Interviewer: A tyrosine on a helix stands out at this site on RsfS, a ribosomal silencing factor from unclassified Elusimicrobiota.

The target is MENTTKKIAPITLAKEAARLFWGKKGKKIVVLNVHKLTTIADYIVIGTVESSVQMATVYDFIAAHFKQKGCFQIERQQTKVEQSPNWRIMDYGSVIVNIMTQPTREFYSLEKIWHKARKLTFR

The starting nanobody is QVQLQESGGGLVQAGGSLRLSCVASGRSISSDYMVWFRQAPGKERKFVAAILERLTESAESVKGRFTISRDNAKNTVHLQMNSLKPEDTAVYYCHSFLINGQGPYWGKGTQVTVSS

The two are predicted to dock like this:
């Protein structure tokens, strides 16, 4: 077996995550370049799912894809991402993926805080 | 785990000002998505303002009148409310979410009452 896993550039990781999200019928998917706006990440991906089942499917699909490429989510000692039926986060360091239901997305107005971020095409 | 405690509410005349504070304990909230929501009697909770690091955003109904800020040294978020109107009467809730991690956490709320 030839394993040629390489470190993935952040922009590529963000766009691949968005395409995978799209592939699982996610809605309203955006890729935001935030490297000039925050210290938390370089790219934020936000997409909408319509059920907890779809949320798990999107999450698992993205995670499995990047695991195959040797890319893993960051886990902090004594800090864990809590699973939620309405909002899940995948932290790849330079890229953070947000999987949200539409009501949660509207309630938090998360996209509005990023209104100055450049939106990237991913398809 | 994070505990949030709001303060600064009260009764104020229309046109007046109040400053709300939300003090966090349990861990630093310097990187959290911190949000103020409000709930008027008989209504749903609604977004008021949010802060993430230096970035801020406000609901259109309060833009120009309310300013959200944070004091990381005191692990505190503030909401400066100016030019208050009776329609601003509500319980104001502080909310914390770590955009790359833990949450969500809610405070118990603080009552703001604006008399005409």
């Amino acid at each position: 077996m030839e394993n040629t896993t390489k470190k993935i550039a952040p922009i590529t990781l963000a766009k691949e995550a968005a395409r995978l999200f799209w592939g699982k019928k996610g809605k309203k998917i955006v890729v935001l370049n935030v490297h000039k706006l925050t210290t938390i990440a370089d790219y934020i991906v936000i997409g909408t799912v319509e059920s907890s089942v779809q949320m798990a499917t999107v999450y698992d699909f993205i995670a499995a894809h990047f695991k195959q490429k040797g890319c893993f989510q960051i886990e902090r000692q004594q800090t864990k991402v809590e699973q939620s039926p309405n909002w899940r986060i995948m932290d790849y360091g330079s890229v953070i993926v947000n999987i949200m239901t539409q009501p949660t997305r509207e309630f938090y107005s998360l996209e509005k805080i990023w209104h100055k971020a450049r939106k990237l095409t991913f398809r | 785990q994070v505990q949030l405690q709001e303060s600064g509410g009260g009764l104020v005349q229309a046109g007046g000002s109040l400053r709300l504070s939300c003090v966090a304990s349990g861990r630093s909230i310097s990187s959290d998505y911190m949000v103020w929501f409000r709930q008027a009697p008989g209504k749903e909770r609604k977004f008021v303002a949010a802060i993430l690091e230096r970035l801020t955003e406000s609901a259109e109904s309060v833009k120009g009148r309310f300013t959200i800020s944070r004091d990381n040294a005191k692990n505190t978020v503030h909401l400066q409310m100016n030019s208050l109107k009776p329609e601003d009467t509500a319980v104001y809730y502080c909310h914390s979410f770590l955009i790359n991690g833990q949450g969500p956490y809610w405070g118990k709320g603080t009552q703001v009452t604006v008399s005409s």

Numbering is sequential along each chain. What meets that tyrosine?

Designer: The target's Tyr108 lies against the binder's Tyr33, Phe37, Phe47 and His95. Structures and outcomes here are all computed, not measured.

Interviewer: Take Y33L/L55V/G101P/Q102E. Tyr33 hydrogen-bonds to the target's Tyr108 backbone and touches Leu110 and Ile113. Leu55 meets Leu37, Ile113 and Trp114, Gly101 grazes Arg76 and Val81, and Gln102 touches Thr79.

Designer: This variant is predicted to bind far worse. No reliable pose emerges, so the cause is unclear.

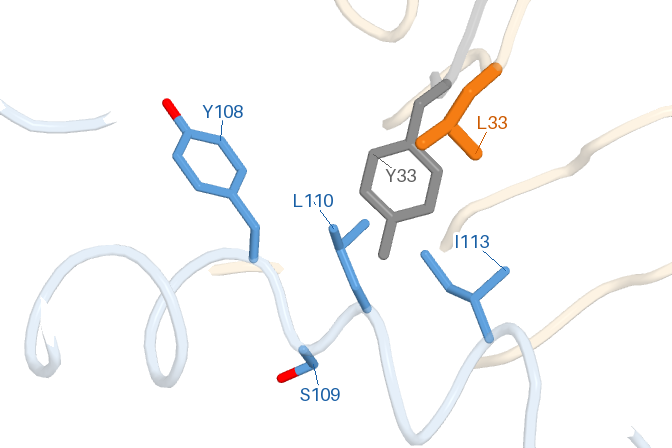
Y33L near target Tyr108 and Ile113, with the old side chain gray, the new orange and the target blue. Here and below, any dashes link polar atoms that lie close in one sampled model; a bond that most other predictions lack is treated as absent in the text.

Interviewer: And Y33L/A50S/I99V? Besides Tyr33's contacts, Ala50 brushes the target's Ile113 and Ile99 meets Ile40.

Designer: Affinity is expected to fall sharply. Ser50 changes little and Val99 adds Ile96, but Leu33 keeps only Ile113. Losing tyrosine's ring and hydrogen bond probably hurts.

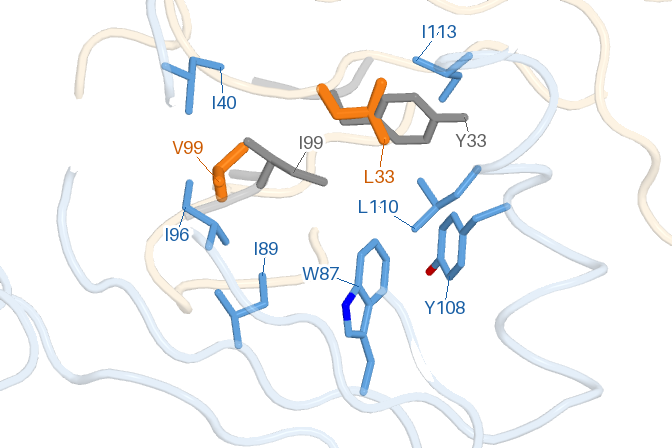
Y33L and I99V with target Ile40, Tyr108 and Ile113.

Interviewer: What about G101S alone, where glycine skims the target's Arg76 and Val81?

Designer: Predicted binding is essentially unchanged, although serine settles against Arg76. The starting design remains the current lead.

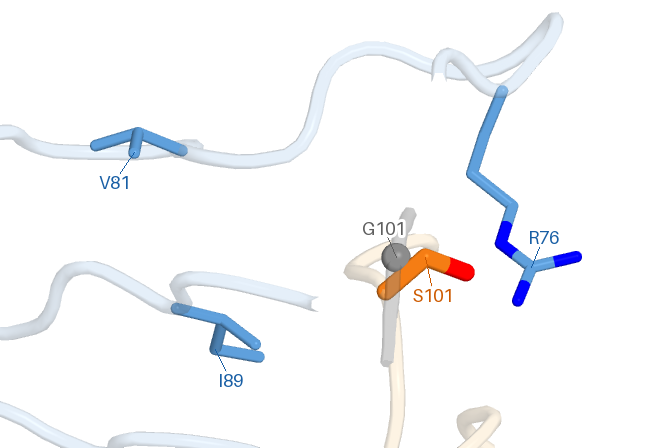
G101S with target Arg76 and Val81.

Interviewer: In I51P/L52V/Q102P, Ile51 grazes the target's Ile113, Leu52 touches Ile40 and Trp114, and Gln102 meets Thr79.

Designer: These are expected to reduce affinity greatly, with no dependable pose. The prolines may distort their loops.

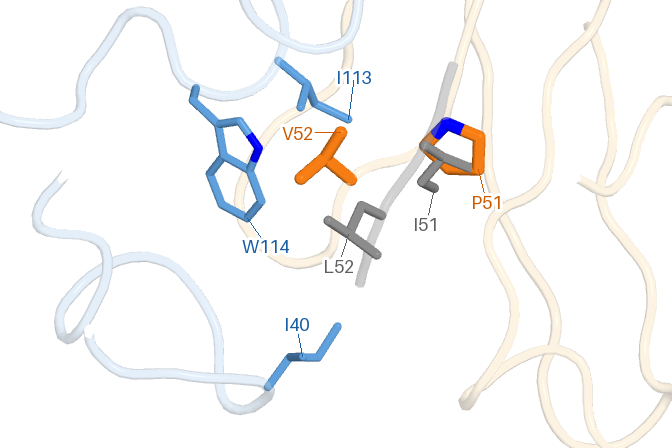
L52V and I51P laid onto the earlier pose, near target Ile40, Ile113 and Trp114.

Interviewer: How about E57S/P104K? Glu57 rests against the target's Lys112 and Ile113, while Pro104 brushes Tyr108.

Designer: The pair is predicted to bind far better and becomes the current lead. Ser57 keeps the same neighbors, and Lys104 lies against Trp87 and Tyr108. Lysine's long chain plausibly suits those rings, though neither mutation is isolated.

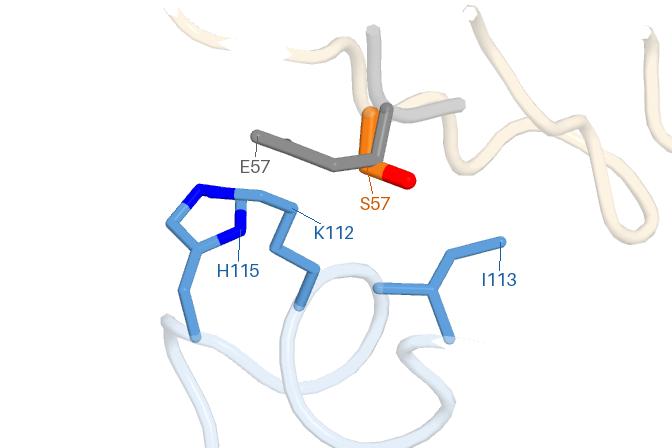
E57S with target Lys112 and Ile113.

Interviewer: In I51L/H95Q, Ile51 skims the target's Ile113 and His95 hydrogen-bonds to Tyr108.

Designer: That is expected to reduce affinity. Both replacements keep those contacts, so the reason is uncertain. Histidine's ring may fit Tyr108 more snugly.

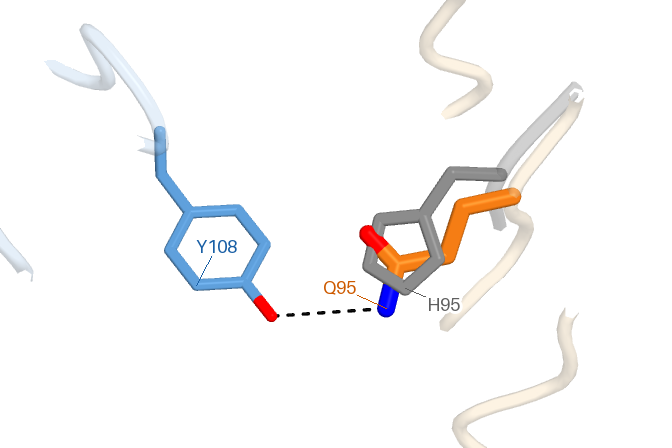
H95Q with target Tyr108.

Interviewer: And L52V/S57A? Leu52 touches the target's Ile40, Ile113 and Trp114, and Ser57 meets Lys112 and Ile113.

Designer: It is predicted to bind worse. Ala57 keeps its neighbors, but Val52 loses Ile40, and the binder's Tyr33 trades its bonds to the Tyr108 and Ser109 backbone for one to Trp114. The smaller residues may let the interface shift.

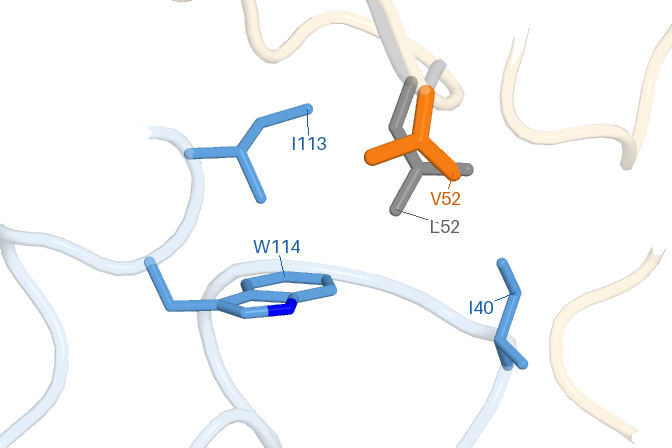
L52V with target Ile40, Ile113 and Trp114.

Interviewer: Y33N/G101M replaces Tyr33, now bonded to the target's Tyr108 and Ser109 backbone, and Gly101, which grazes Ile89.

Designer: Expected affinity drops. Met101 reaches Arg76 and Gln78, but Asn33 loses the bonds and only brushes Leu110 and Ile113. Asparagine seems too short.

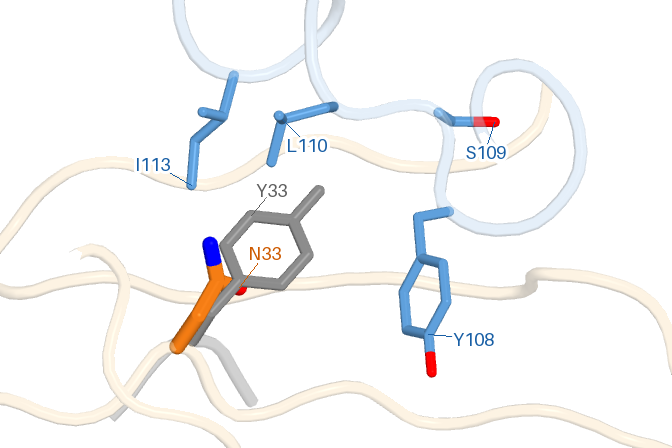
Y33N with target Tyr108, Ser109, Leu110 and Ile113.

Interviewer: What does N100F do? Asn100 touches the target's Ile40 and Ile96.

Designer: It leaves predicted affinity about level, so it isn't kept. Phenylalanine meets Ile40, Arg76 and Asp91, but the binder's Ile99 loses Trp114, perhaps offsetting any gain.

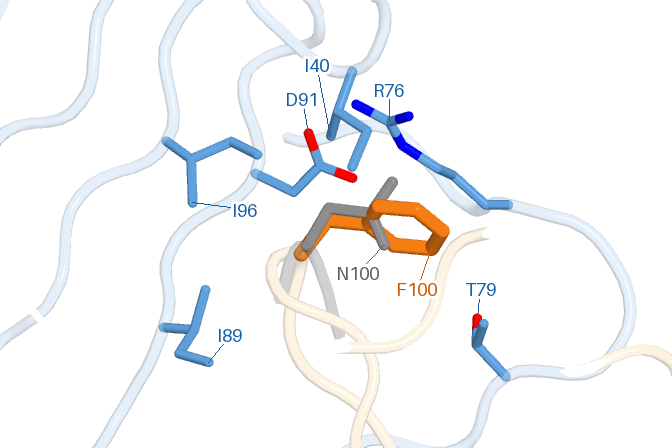
N100F with target Ile40, Arg76 and Asp91.

Interviewer: Consider I99L/N100D/G101N. Ile99 meets the target's Ile40 and Trp114, Asn100 meets Ile40 and Ile96, and Gly101 skims Ile89.

Designer: The variant is predicted to bind worse. Leu99 moves to Leu110, and Asn101 makes only light contact. Asp100 forms a salt bridge with Arg76 but sits near Asp91, where repulsion may outweigh that attraction.

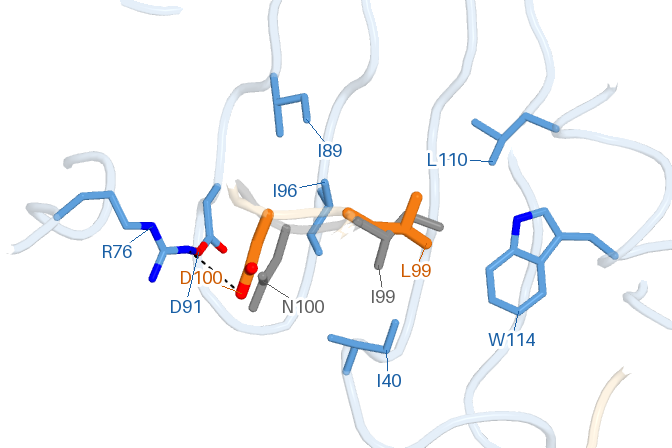
N100D and I99L with target Arg76, Asp91 and Leu110.

Interviewer: And N100Q, from the same position beside the target's Ile40 and Ile96?

Designer: It is expected to enhance affinity and joins the current lead. Glutamine reaches Ile40, Arg76 and Asp91, as phenylalanine does, but a flexible, neutral amide probably suits the charged pair better.

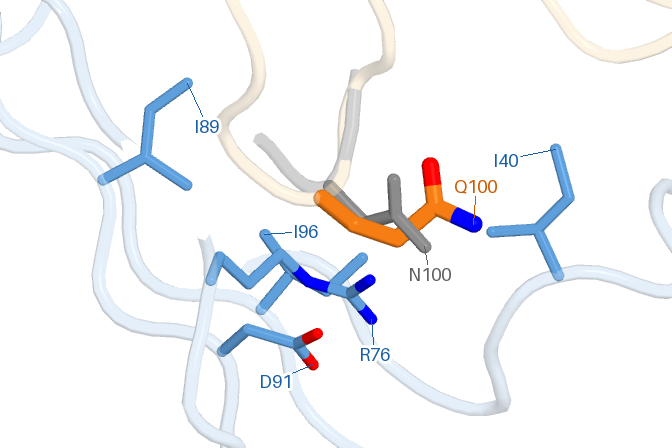
N100Q with target Ile40, Arg76 and Asp91.

Interviewer: In S31D/I51F/L55E/T56K, Ser31 grazes the target's Ile40, Ile51 and Thr56 graze Ile113, and Leu55 contacts Leu37, Ile113 and Trp114.

Designer: Predicted binding weakens. Glu55 gains a salt bridge to Lys116 but loses Trp114, while the others stay peripheral. That greasy patch likely prefers leucine.

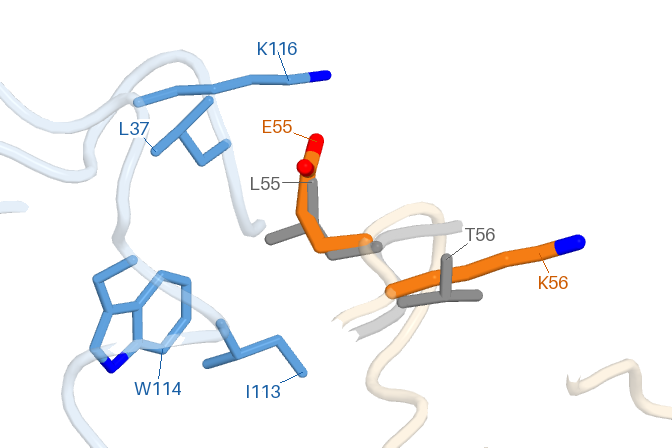
L55E and T56K with target Leu37, Ile113, Trp114 and Lys116.

Interviewer: What of I51L/Q100W/Q102Y/K104A? Ile51 brushes the target's Ile113, Gln100 meets Ile40, Arg76 and Asp91, Gln102 meets Arg76, and Lys104 touches Trp87 and Tyr108.

Designer: Together they are expected to reduce affinity. Trp100 swaps Asp91 for Ile96, Tyr102 moves to Glu82, and Ala104 has no lasting contact. Uncovering the target's rings may contribute.

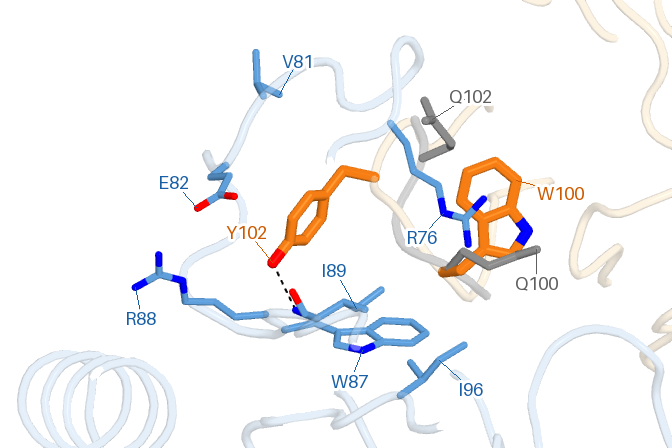
Q100W and Q102Y with target Arg76, Glu82 and Ile96.

Interviewer: In S31I/F97R/G103N, Ser31 skims the target's Ile40, Phe97 touches Trp87 and Tyr108, and Gly103 has no steady partner.

Designer: The prediction hardly moves, and the current lead stays. Ile31 rests against Ile40, Asn103 remains free, and Arg97 keeps both rings, suggesting that position 97 needn't be aromatic.

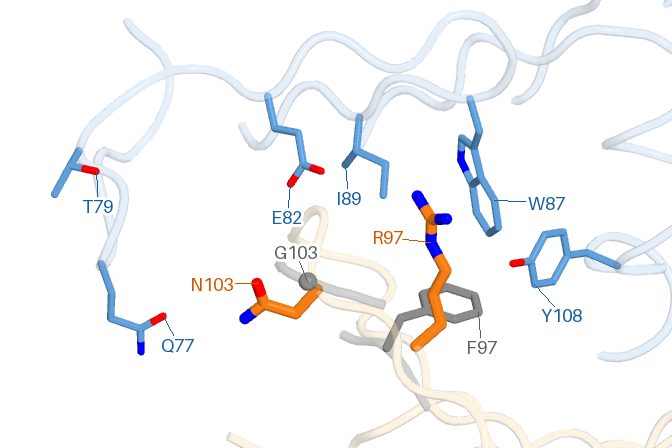
F97R and G103N with target Trp87 and Tyr108.

Interviewer: How does G101S fare in this background, with glycine grazing the target's Ile89?

Designer: Here it is predicted to bind worse. Serine again meets Arg76, and the contacts don't explain the difference.

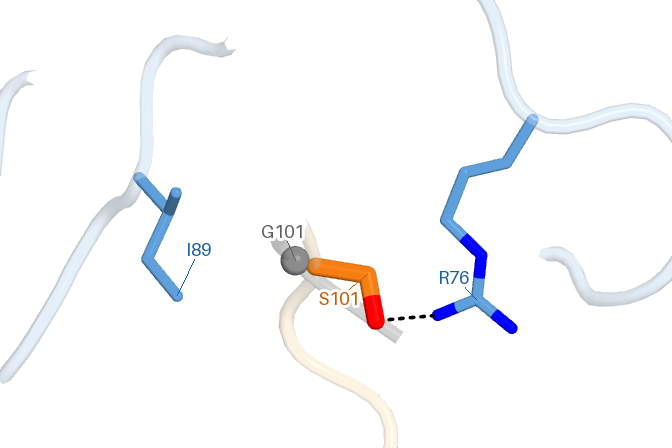
G101S with target Arg76 and Ile89.

Interviewer: Take S31T/F97V/I99L. Ser31 brushes the target's Ile40, Phe97 meets Trp87 and Tyr108, and Ile99 touches Ile40, Ile96 and Trp114.

Designer: This is expected to enhance affinity and becomes the current lead. Thr31 contacts Ile40, Val97 keeps both rings, and Leu99 spans Ile40, Trp87 and Leu110. Since I99L also appears in a variant with weaker predicted binding, leucine may need the room that valine leaves.

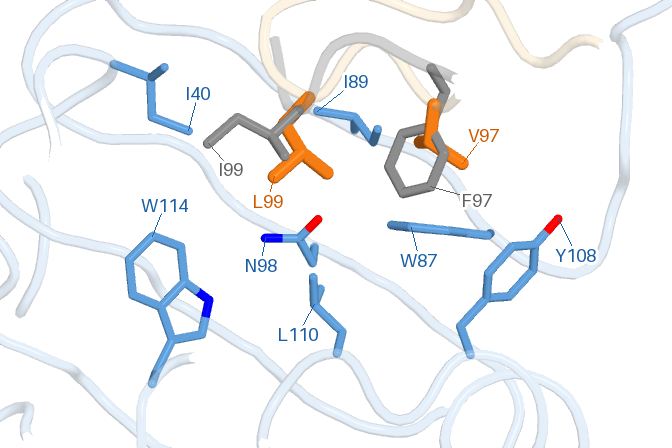
I99L and F97V with target Ile40, Trp87, Tyr108 and Leu110.

Interviewer: And S58Y/G103E? Ser58's backbone now hydrogen-bonds to the target's Lys112, and Gly103 has no settled contact.

Designer: Expected affinity stays about the same, so neither carries forward. Tyr58 keeps the bond, which needs no particular side chain, and Glu103 only skims Val81.

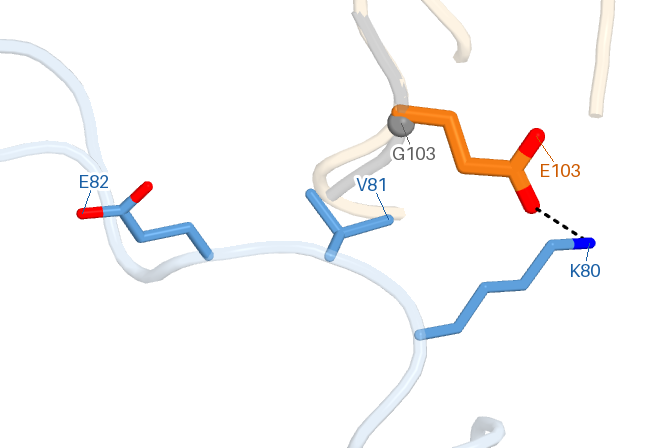
G103E with target Lys80, Val81 and Glu82.

Interviewer: In L98N/G101T/Q102G/G103E, Leu98 and Gly101 graze the target's Ile89, Gln102 hydrogen-bonds to its backbone, and Gly103 is free.

Designer: This variant is predicted to bind better and becomes the current lead. Thr101 rests against Arg76, while the others touch lightly. Serine reaches Arg76 too without a predicted gain, so the explanation may be loop shape, with glycine's flexibility moved along.

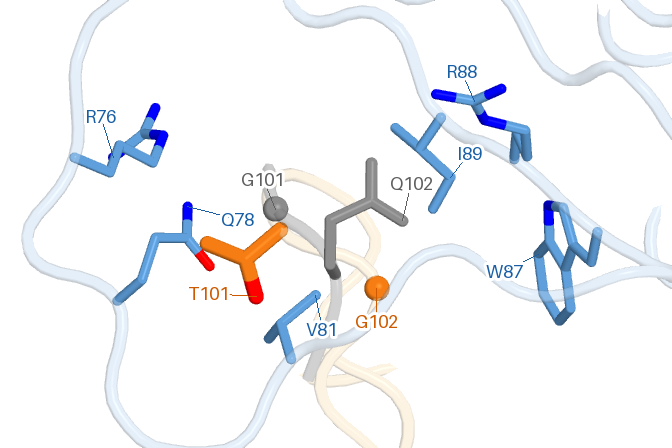
Q102G and G101T with target Arg76, Val81 and Ile89.

Interviewer: What about Y33D/L52V/G102R? Tyr33 bonds to the target's Tyr108 and Ser109 backbone, Leu52 meets Ile113 and Trp114, and Gly102 brushes Val81 and Ile89.

Designer: A large loss of affinity is expected, and no trustworthy pose forms. Putting a short, charged residue beside the target's Leu110 and Ile113 is one plausible cause.

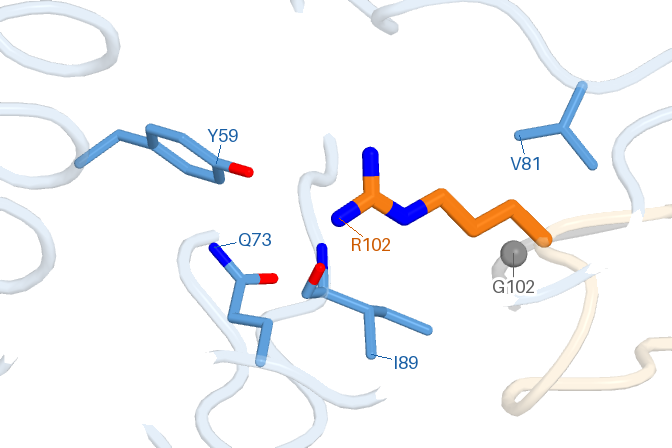
G102R laid onto the earlier pose, near target Val81 and Ile89.

Interviewer: Which design comes out on top?

Designer: The one carrying S31T/E57S/F97V/L98N/I99L/N100Q/G101T/Q102G/G103E/P104K. It is predicted to bind far better than the start, with a confidently modelled interface.

Its sequence is QVQLQESGGGLVQAGGSLRLSCVASGRSISTDYMVWFRQAPGKERKFVAAILERLTSSAESVKGRFTISRDNAKNTVHLQMNSLKPEDTAVYYCHSVNLQTGEKYWGKGTQVTVSS

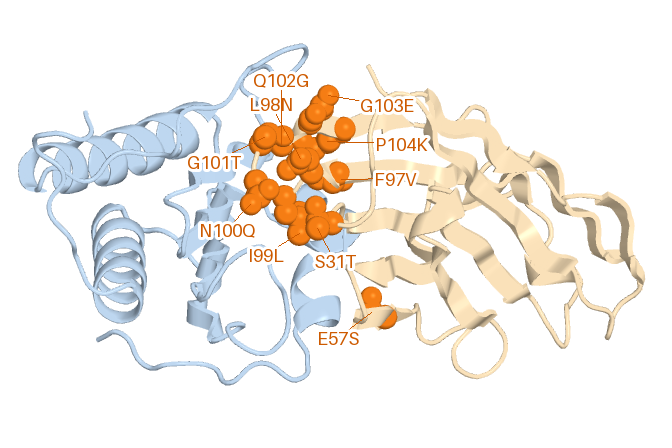
The final complex, with the target pale blue, the binder pale orange and changed side chains as orange spheres.

Interviewer: What does this target want from a binder?

Designer: The predictions favor enclosing the target's Phe107 and Tyr108 with the binder's Phe37, Phe47, His95 and Trp106, while Tyr33 bonds to the adjoining backbone. They favor leucines at 52 and 55 against the target's Ile113 and Trp114, and retain Glu53's hydrogen bonds to Thr38 and Thr39.

Around the target's Trp87, the favored binder residues are Val97, Leu99 and long-chained Lys104. Small Ser57 sits beside the target's Lys112, and neutral Gln100 beside Arg76. Only glutamine's benefit is isolated, as the other gains come in groups.

The predictions discourage replacing Tyr33, shortening Leu52 or Leu55, adding loop prolines, and putting an acid at 55 or 100, even where it makes a salt bridge, though these lessons also rest on combined mutations.